# Minibinder variants against a Triticum BPM/SPOP BACK domain-containing protein

The target is a BPM/SPOP BACK domain-containing protein from Triticum, possibly a single domain of it.

Target sequence: MSFEMGWLKLICEEKLCEYIHVGTAANILALVEQHCCEGLKKACFDFFAAPENLRAVAVTHSFQHLSVNFPSLMVELMAMFPVH

Starting binder sequence: SSEGQIRGLQVELARLQRMADKQLALFQKVFNQLMEAVRRNDEGEKAGDKKAAKRYLRLAFRKPDEWIRLLTRLGELEAQIAAVQAAIERIRAS

Predicted structure:
């Protein structure tokens, strides 16, 4: 548990995790960079670890927005997957 | 003509993308307000100011339905964008 935030932030993060899906995941992940939401970041990355989910998200408008505006997240996401 | 159909769909695609961008900005604004209330609640608790902590806790819990609705609308716009993109690709492939 982080010293930086109280229990209320953790409850809000847990509630947001309930709404992670193909249409929302990229927008939720962008919030992680703005608010240091480690639990949300892990939950989003766990969602992307399923290849079908990442393939579906990768073609969304919101993911294109994410890739342009948060390149460090793209590096972290790419590091999750084996390369040929 | 196929070219005319694609041009019409491209106009609709641009409109939907602009709507999604506006909805995203609104979602980010409301979520920033939620995180501000969370931060102020934490500050009140650490200072022993129970009145301030209770006020910001109440504010933080008033917003959940609002930002959930905004996030849901973004997902709906994403689905509409994907449908228009797929329609364009079907015409180009035919």
């Amino acid at each position: 548990m982080s010293f930086e935030m109280g229990w209320l932030k953790l409850i809000c993060e847990e509630k947001l995790c309930e709404y992670i899906h193909v249409g929302t995941a990229a927008n939720i992940l962008a919030l992680v960079e703005q608010h240091c939401c480690e639990g949300l970041k892990k939950a989003c990355f766990d969602f992307f670890a399923a290849p079908e989910n990442l393939r579906a998200v990768a073609v969304t408008h919101s993911f294109q927005h994410l890739s342009v505006n948060f390149p460090s997240l793209m590096v972290e996401l790419m590091a999750m997957f084996p390369v040929h | 003509s196929s070219e005319g159909q694609i041009r019409g769909l491209q106009v609709e695609l641009a409109r939907l993308q602009r709507m999604a961008d506006k909805q995203l900005a609104l979602f980010q604004k409301v979520f920033n307000q939620l995180m501000e209330a969370v931060r102020r609640n934490d500050e009140g608790e650490k200072a022993g100011d129970k009145k301030a902590a209770k006020r910001y806790l109440r504010l933080a819990f008033r917003k959940p339905d609002e930002w959930i609705r905004l996030l849901t609308r973004l997902g709906e716009l994403e689905a509409q964008i994907a449908a228009v993109q797929a329609a364009i690709e079907r015409i180009r492939a035919s």

All structures, contacts and rankings described here are computed predictions, and none comes from an experiment.

## Around target Leu31 and the flanks of the site

The first round puts Phe27Asn into the binder's first helix, and the design ranks far better than the start. The phenylalanine rests against target Leu31, whereas the asparagine hydrogen-bonds to the target's own Asn27. Binder Gln28 also gains a hydrogen bond to target Gln34, and binder Ala20 and Leu74 meet target His61 and Asn27 respectively, although the bond from binder Glu45 to target Trp7 goes. A compact amide probably suits this partly polar spot more than a ring does. This variant becomes the baseline.

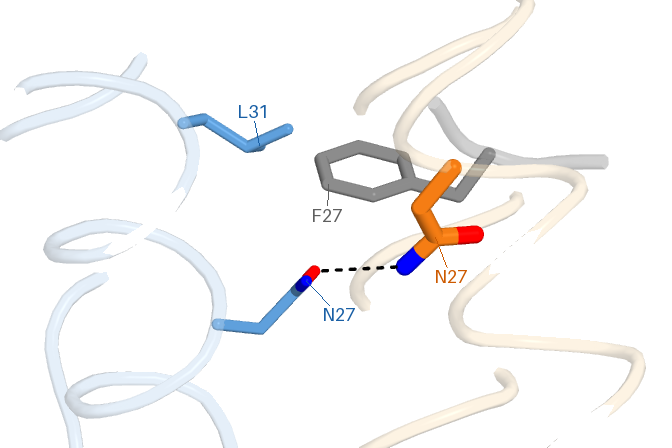
Phe27Asn beside target Asn27 and Leu31, with the old side chain in gray, the new one in orange and target residues in blue. Only one of the repeated predictions is pictured each time, with dashes for its possible hydrogen bonds; the text goes by what most predictions agree on, which may be fewer bonds.

Leu57Gln, on the binder's second helix, leaves the ranking about where it was. Glutamine lies against target Trp7 and Leu8 just as leucine does, so its methylene groups may supply enough nonpolar surface. The baseline keeps leucine.

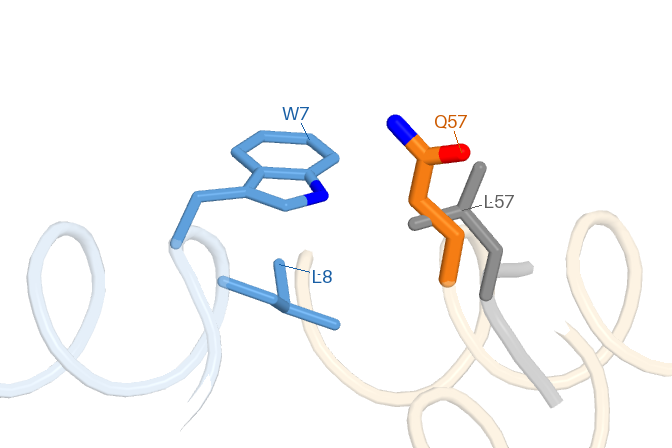
Binder Leu57Gln with target Trp7 and Leu8.

Further along that helix, Gly75Ser makes no real difference and is set aside. Glycine only grazes target His21, Gly23 and Thr24. Serine makes firmer contact with Gly23, in a target loop, but that apparently adds little.

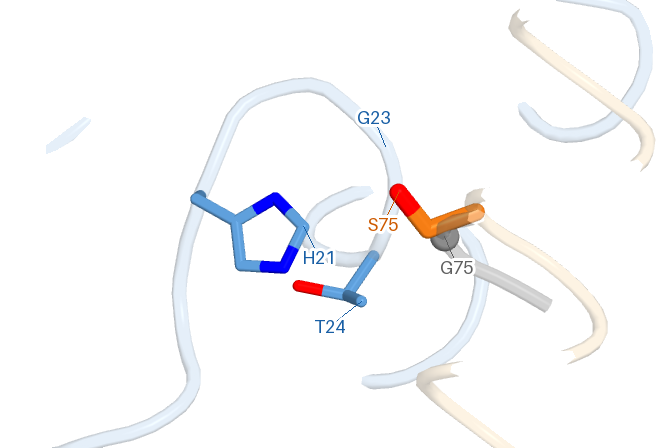
Binder Gly75Ser near target His21, Gly23 and Thr24.

With Gln28Glu on the first helix, the design ranks level with the baseline. Glutamate keeps the contact with target Leu31 and gives up the hydrogen bond to target Gln34, which suggests that this bond is dispensable. Glutamine stays.

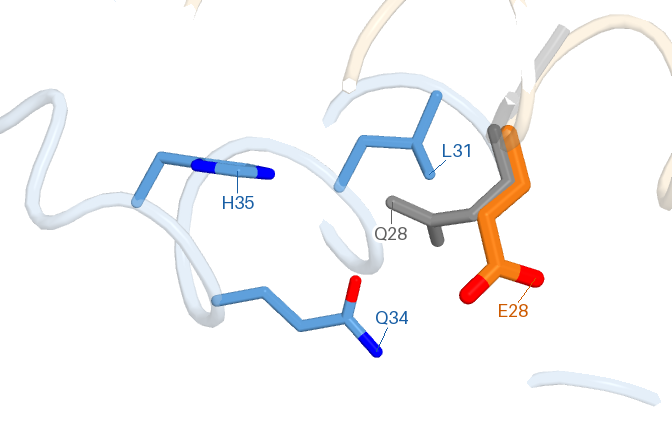
Binder Gln28Glu facing target Leu31, Gln34 and His35.

## The target's Cys12 and Leu16 face

Leu34Phe, also on the first helix, ranks far worse and is dropped. Both side chains touch target Cys12, but with the ring present, binder Val38 loses target Lys9 and binder Asn41 loses target Leu8. These binder residues lie one and two turns further along, so the likely explanation is that phenylalanine props this stretch of helix away from the target.

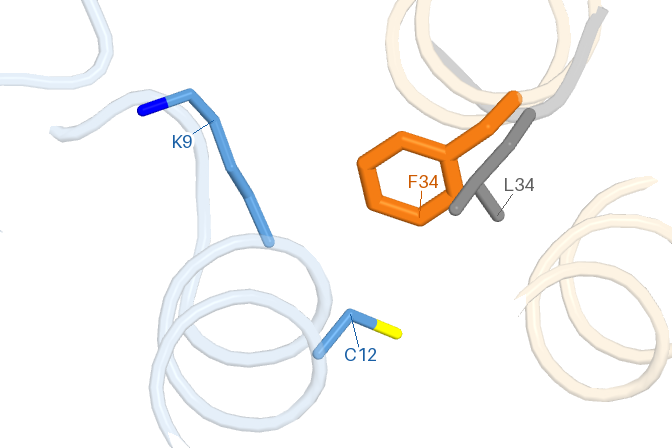
Binder Leu34Phe with target Lys9 and Cys12.

The next round tries Trp67Ile on the second helix, and it ranks far better. Tryptophan touches target Cys12 and Leu16, while isoleucine reaches only Leu16. Elsewhere, binder Phe31 picks up target Val32, and binder Gln28 loses its bond to target Gln34. The contacts alone do not explain so large a gain, though a smaller hydrophobic side chain may let the helices seat more comfortably. Ile67 joins Asn27 in the baseline.

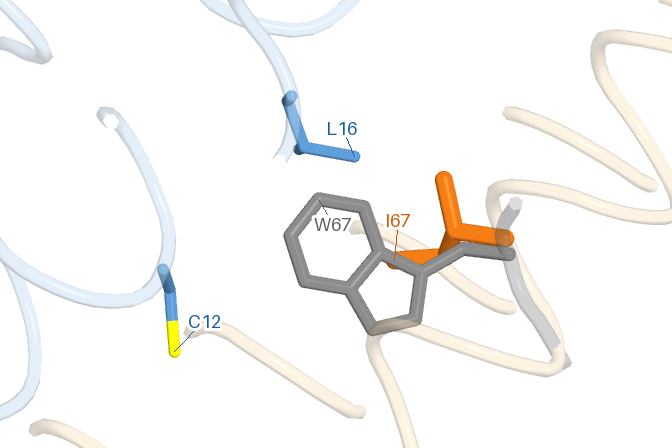
Binder Trp67Ile with target Cys12 and Leu16.

## The target's Trp7 end and its Asn27 helix

Leu57Glu ranks about the same as this new baseline and is not kept. Here the leucine touches target Leu8, and the glutamate lies against target Trp7 instead. Since both an amide and an acid can replace it, leucine seems to offer nothing special at this position.

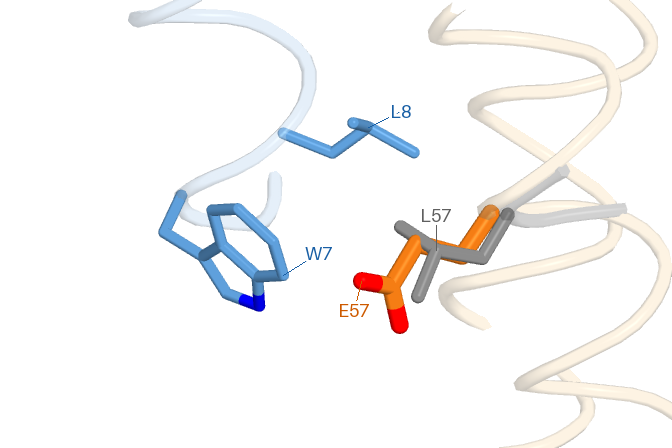
Binder Leu57Glu alongside target Trp7 and Leu8.

Back on the binder's first helix, Asn27His ranks far worse. Histidine still hydrogen-bonds to target Asn27, and it also presses against that residue and target Leu31. A salt bridge appears between binder Asp65 and target Lys15, while binder Val38 loses target Lys9. A hydrogen bond alone is evidently not enough. Histidine and phenylalanine both bring a ring up to target Leu31 and both rank well below asparagine, which points to limited room. The baseline retains asparagine.

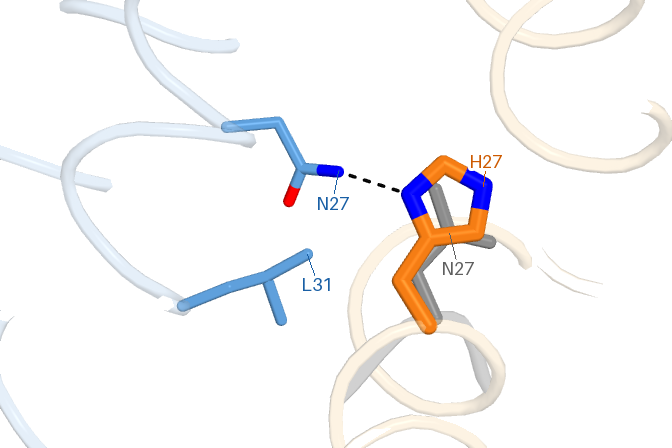
Binder Asn27His opposite target Asn27 and Leu31.

The ranking hardly moves with Phe61Val on the second helix. The ring touches target Trp7 and Leu8, whereas valine makes no lasting contact with the target. Meanwhile binder Asp65 pairs with target Lys15, and binder Ile68 reaches target Leu16. Either these compensate or the ring contributes little in the first place. Phe61 remains in the baseline.

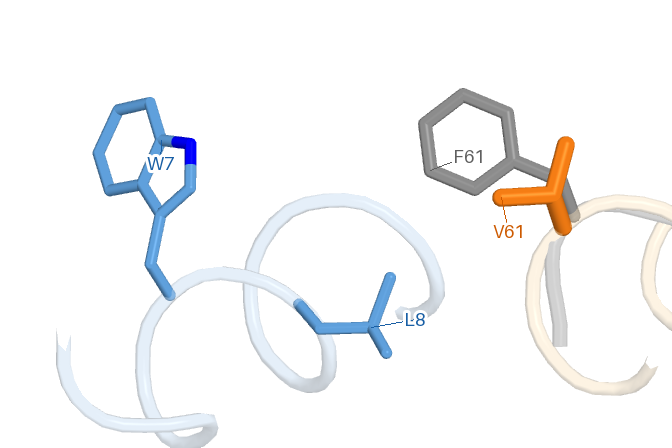
Binder Phe61Val near target Trp7 and Leu8.

Leu24Ile, on the first helix, comes out even and is not carried forward. Leucine spans target Asn27 and His65, and its beta-branched isomer keeps only His65. Elsewhere, binder Lys46 forms a salt bridge with target Glu4 and binder Ile68 meets target Leu16, without any net benefit.

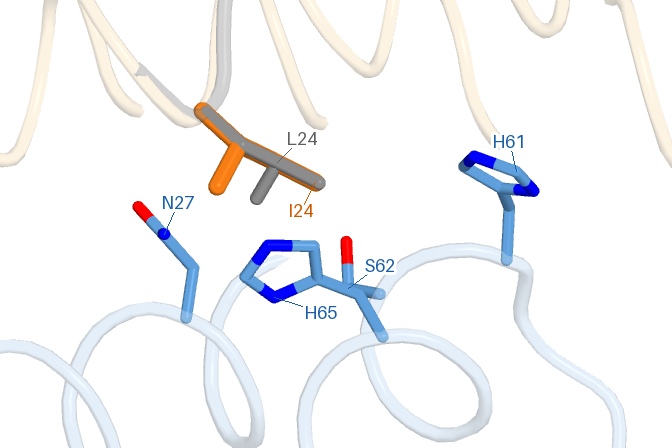
Binder Leu24Ile among target Asn27, His61, Ser62 and His65.

One turn along, Gln28Thr also ranks on a par with the baseline, which stays as it is. Glutamine leans on target Leu31, but the shorter threonine only skims target Leu31 and Gln34, and binder Phe31 loses target Val32. As with glutamate, thinning the contacts at position 28 seems to cost little.

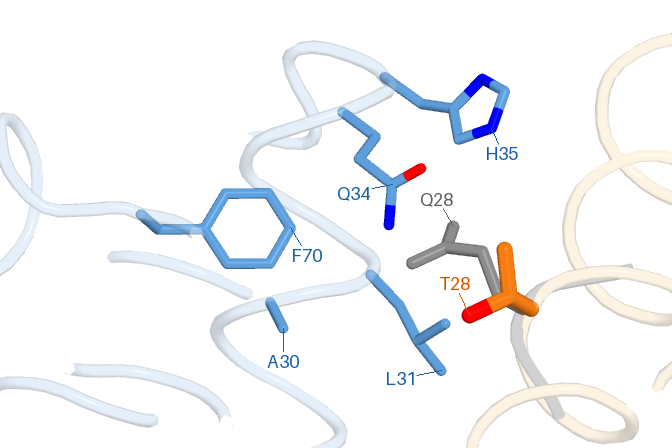
Binder Gln28Thr with nearby target residues, including Leu31, Gln34 and His35.

## From target Lys15 across to His61

Pro64Leu, in the binder's second helix, ranks better. Proline touches target Cys12 and Lys15, and leucine keeps both while extending to target Leu16. Binder Ile68 gains target Lys15, and binder Glu45 regains its hydrogen bond to target Trp7. In exchange, binder Leu34, Phe61 and Ile67 lose touch with target Cys12, Trp7 and Leu16 respectively. Leucine offers more hydrophobic surface and restores the backbone NH that proline lacks, so the gain could reflect packing, a more regular helix or both. The substitution enters the baseline.

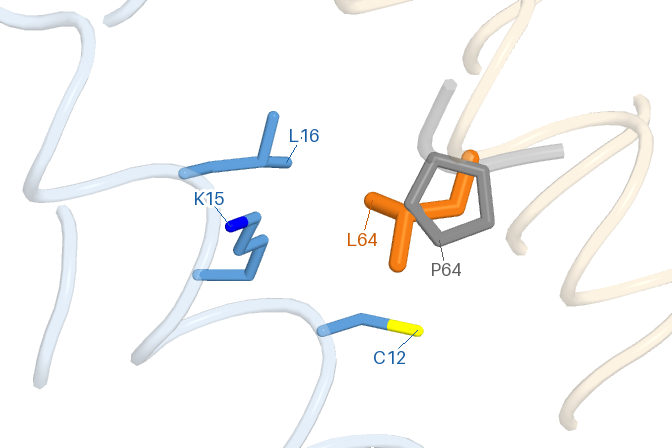
Binder Pro64Leu with target Cys12, Lys15 and Leu16.

Toward the far end of that helix, Ile81Asp leaves the ranking essentially unchanged. Isoleucine sits against target His61, which aspartate scarcely reaches, so this hydrophobic contact appears to matter little. The baseline keeps isoleucine.

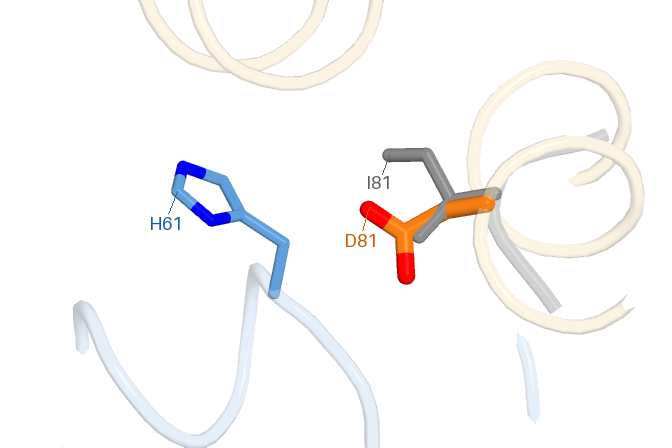
Binder Ile81Asp beside target His61.

Gly8Ala, early in the first helix, ranks neither better nor worse. Neither residue has a persistent contact with the target. Alanine generally favors a helix more than glycine does, but no benefit shows here, and the substitution is left out.

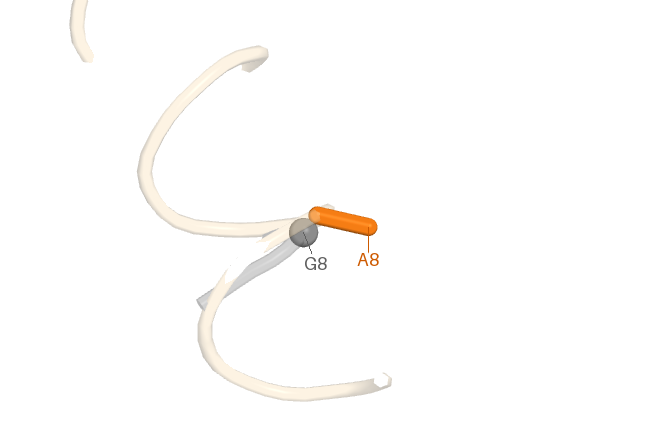
Binder Gly8Ala, with no target residue near enough to be drawn.

A round with Gln28Met ends about level with the baseline. Methionine lies along target Leu31 and Gln34, replacing the hydrogen bond to Gln34 with simple packing. Binder Leu24 gains target Ser62, while binder Phe31 loses target Val32. Position 28 thus accepts acidic, small polar and hydrophobic side chains, and glutamine is retained.

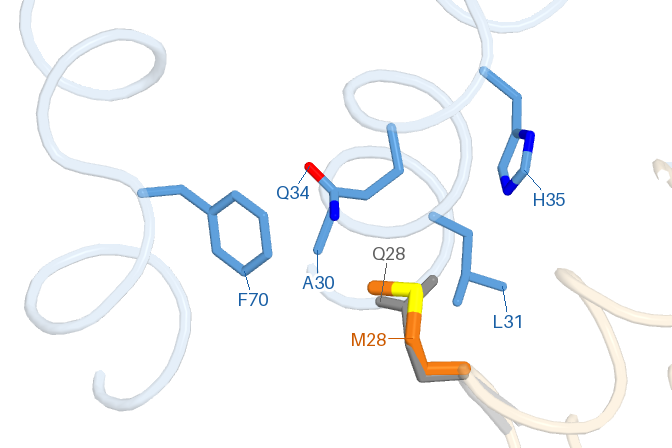
Binder Gln28Met with surrounding target residues, including Ala30, Leu31 and Gln34.

Ile81Glu produces no appreciable shift in rank and is not adopted. Despite being longer than aspartate, glutamate also only brushes target His61, where isoleucine makes full contact. Neither acid forms a salt bridge with the histidine, and neither is penalized.

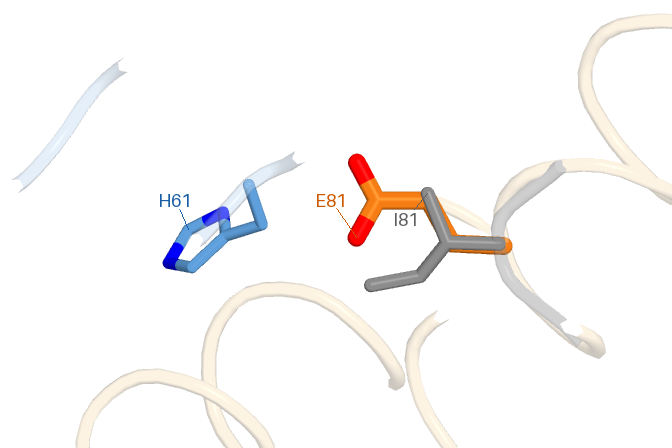
Binder Ile81Glu near target His61.

## The interface as a whole

The best design of the series carries Phe27Asn/Pro64Leu/Trp67Ile. It ranks far better than the start, and its interface is predicted with confidence.

Final binder sequence: SSEGQIRGLQVELARLQRMADKQLALNQKVFNQLMEAVRRNDEGEKAGDKKAAKRYLRLAFRKLDEIIRLLTRLGELEAQIAAVQAAIERIRAS

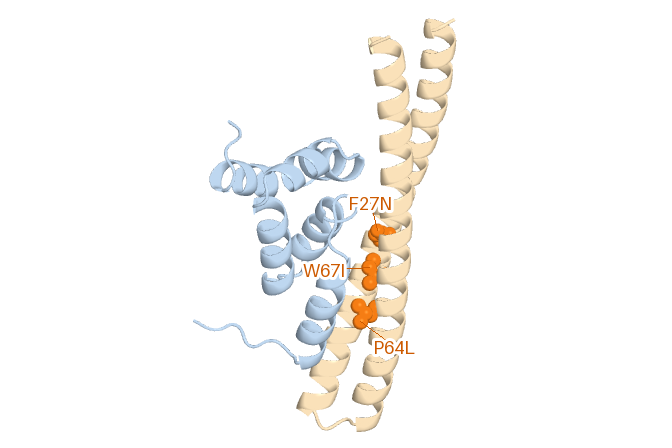
The final complex, with the target in pale blue, the binder in pale orange and the side chains that differ from the start as orange spheres.

The predictions favor a pair of helices presenting a hydrophobic surface interspersed with hydrogen bonds. Binder Phe31 sits among target Leu16, Leu31, Val32, His35 and Cys37, while binder Ile68 and Leu71 cover target Lys15, Tyr19, Thr24 and Ile28. Binder Asp21 and Asn32 hydrogen-bond to target His61 and His35 respectively, and binder Glu78 bonds to the backbone of target His61 and Ser62. None of these binder positions is varied, so their importance is inferred from the modelled structure alone.

Among the binder positions that are varied, the predictions favor a small amide at 27 opposite target Asn27, leucine over proline at 64 against target Cys12, Lys15 and Leu16, and medium-sized aliphatic side chains at 34 and 67. Positions 8, 24, 28, 57, 61, 75 and 81 tolerate the substitutions tried. The choices to avoid are the ring-bearing residues seen at 27, 34 and 67, and proline at 64. Against this target, a side chain that fits the available space appears to count for more than one that simply touches more residues.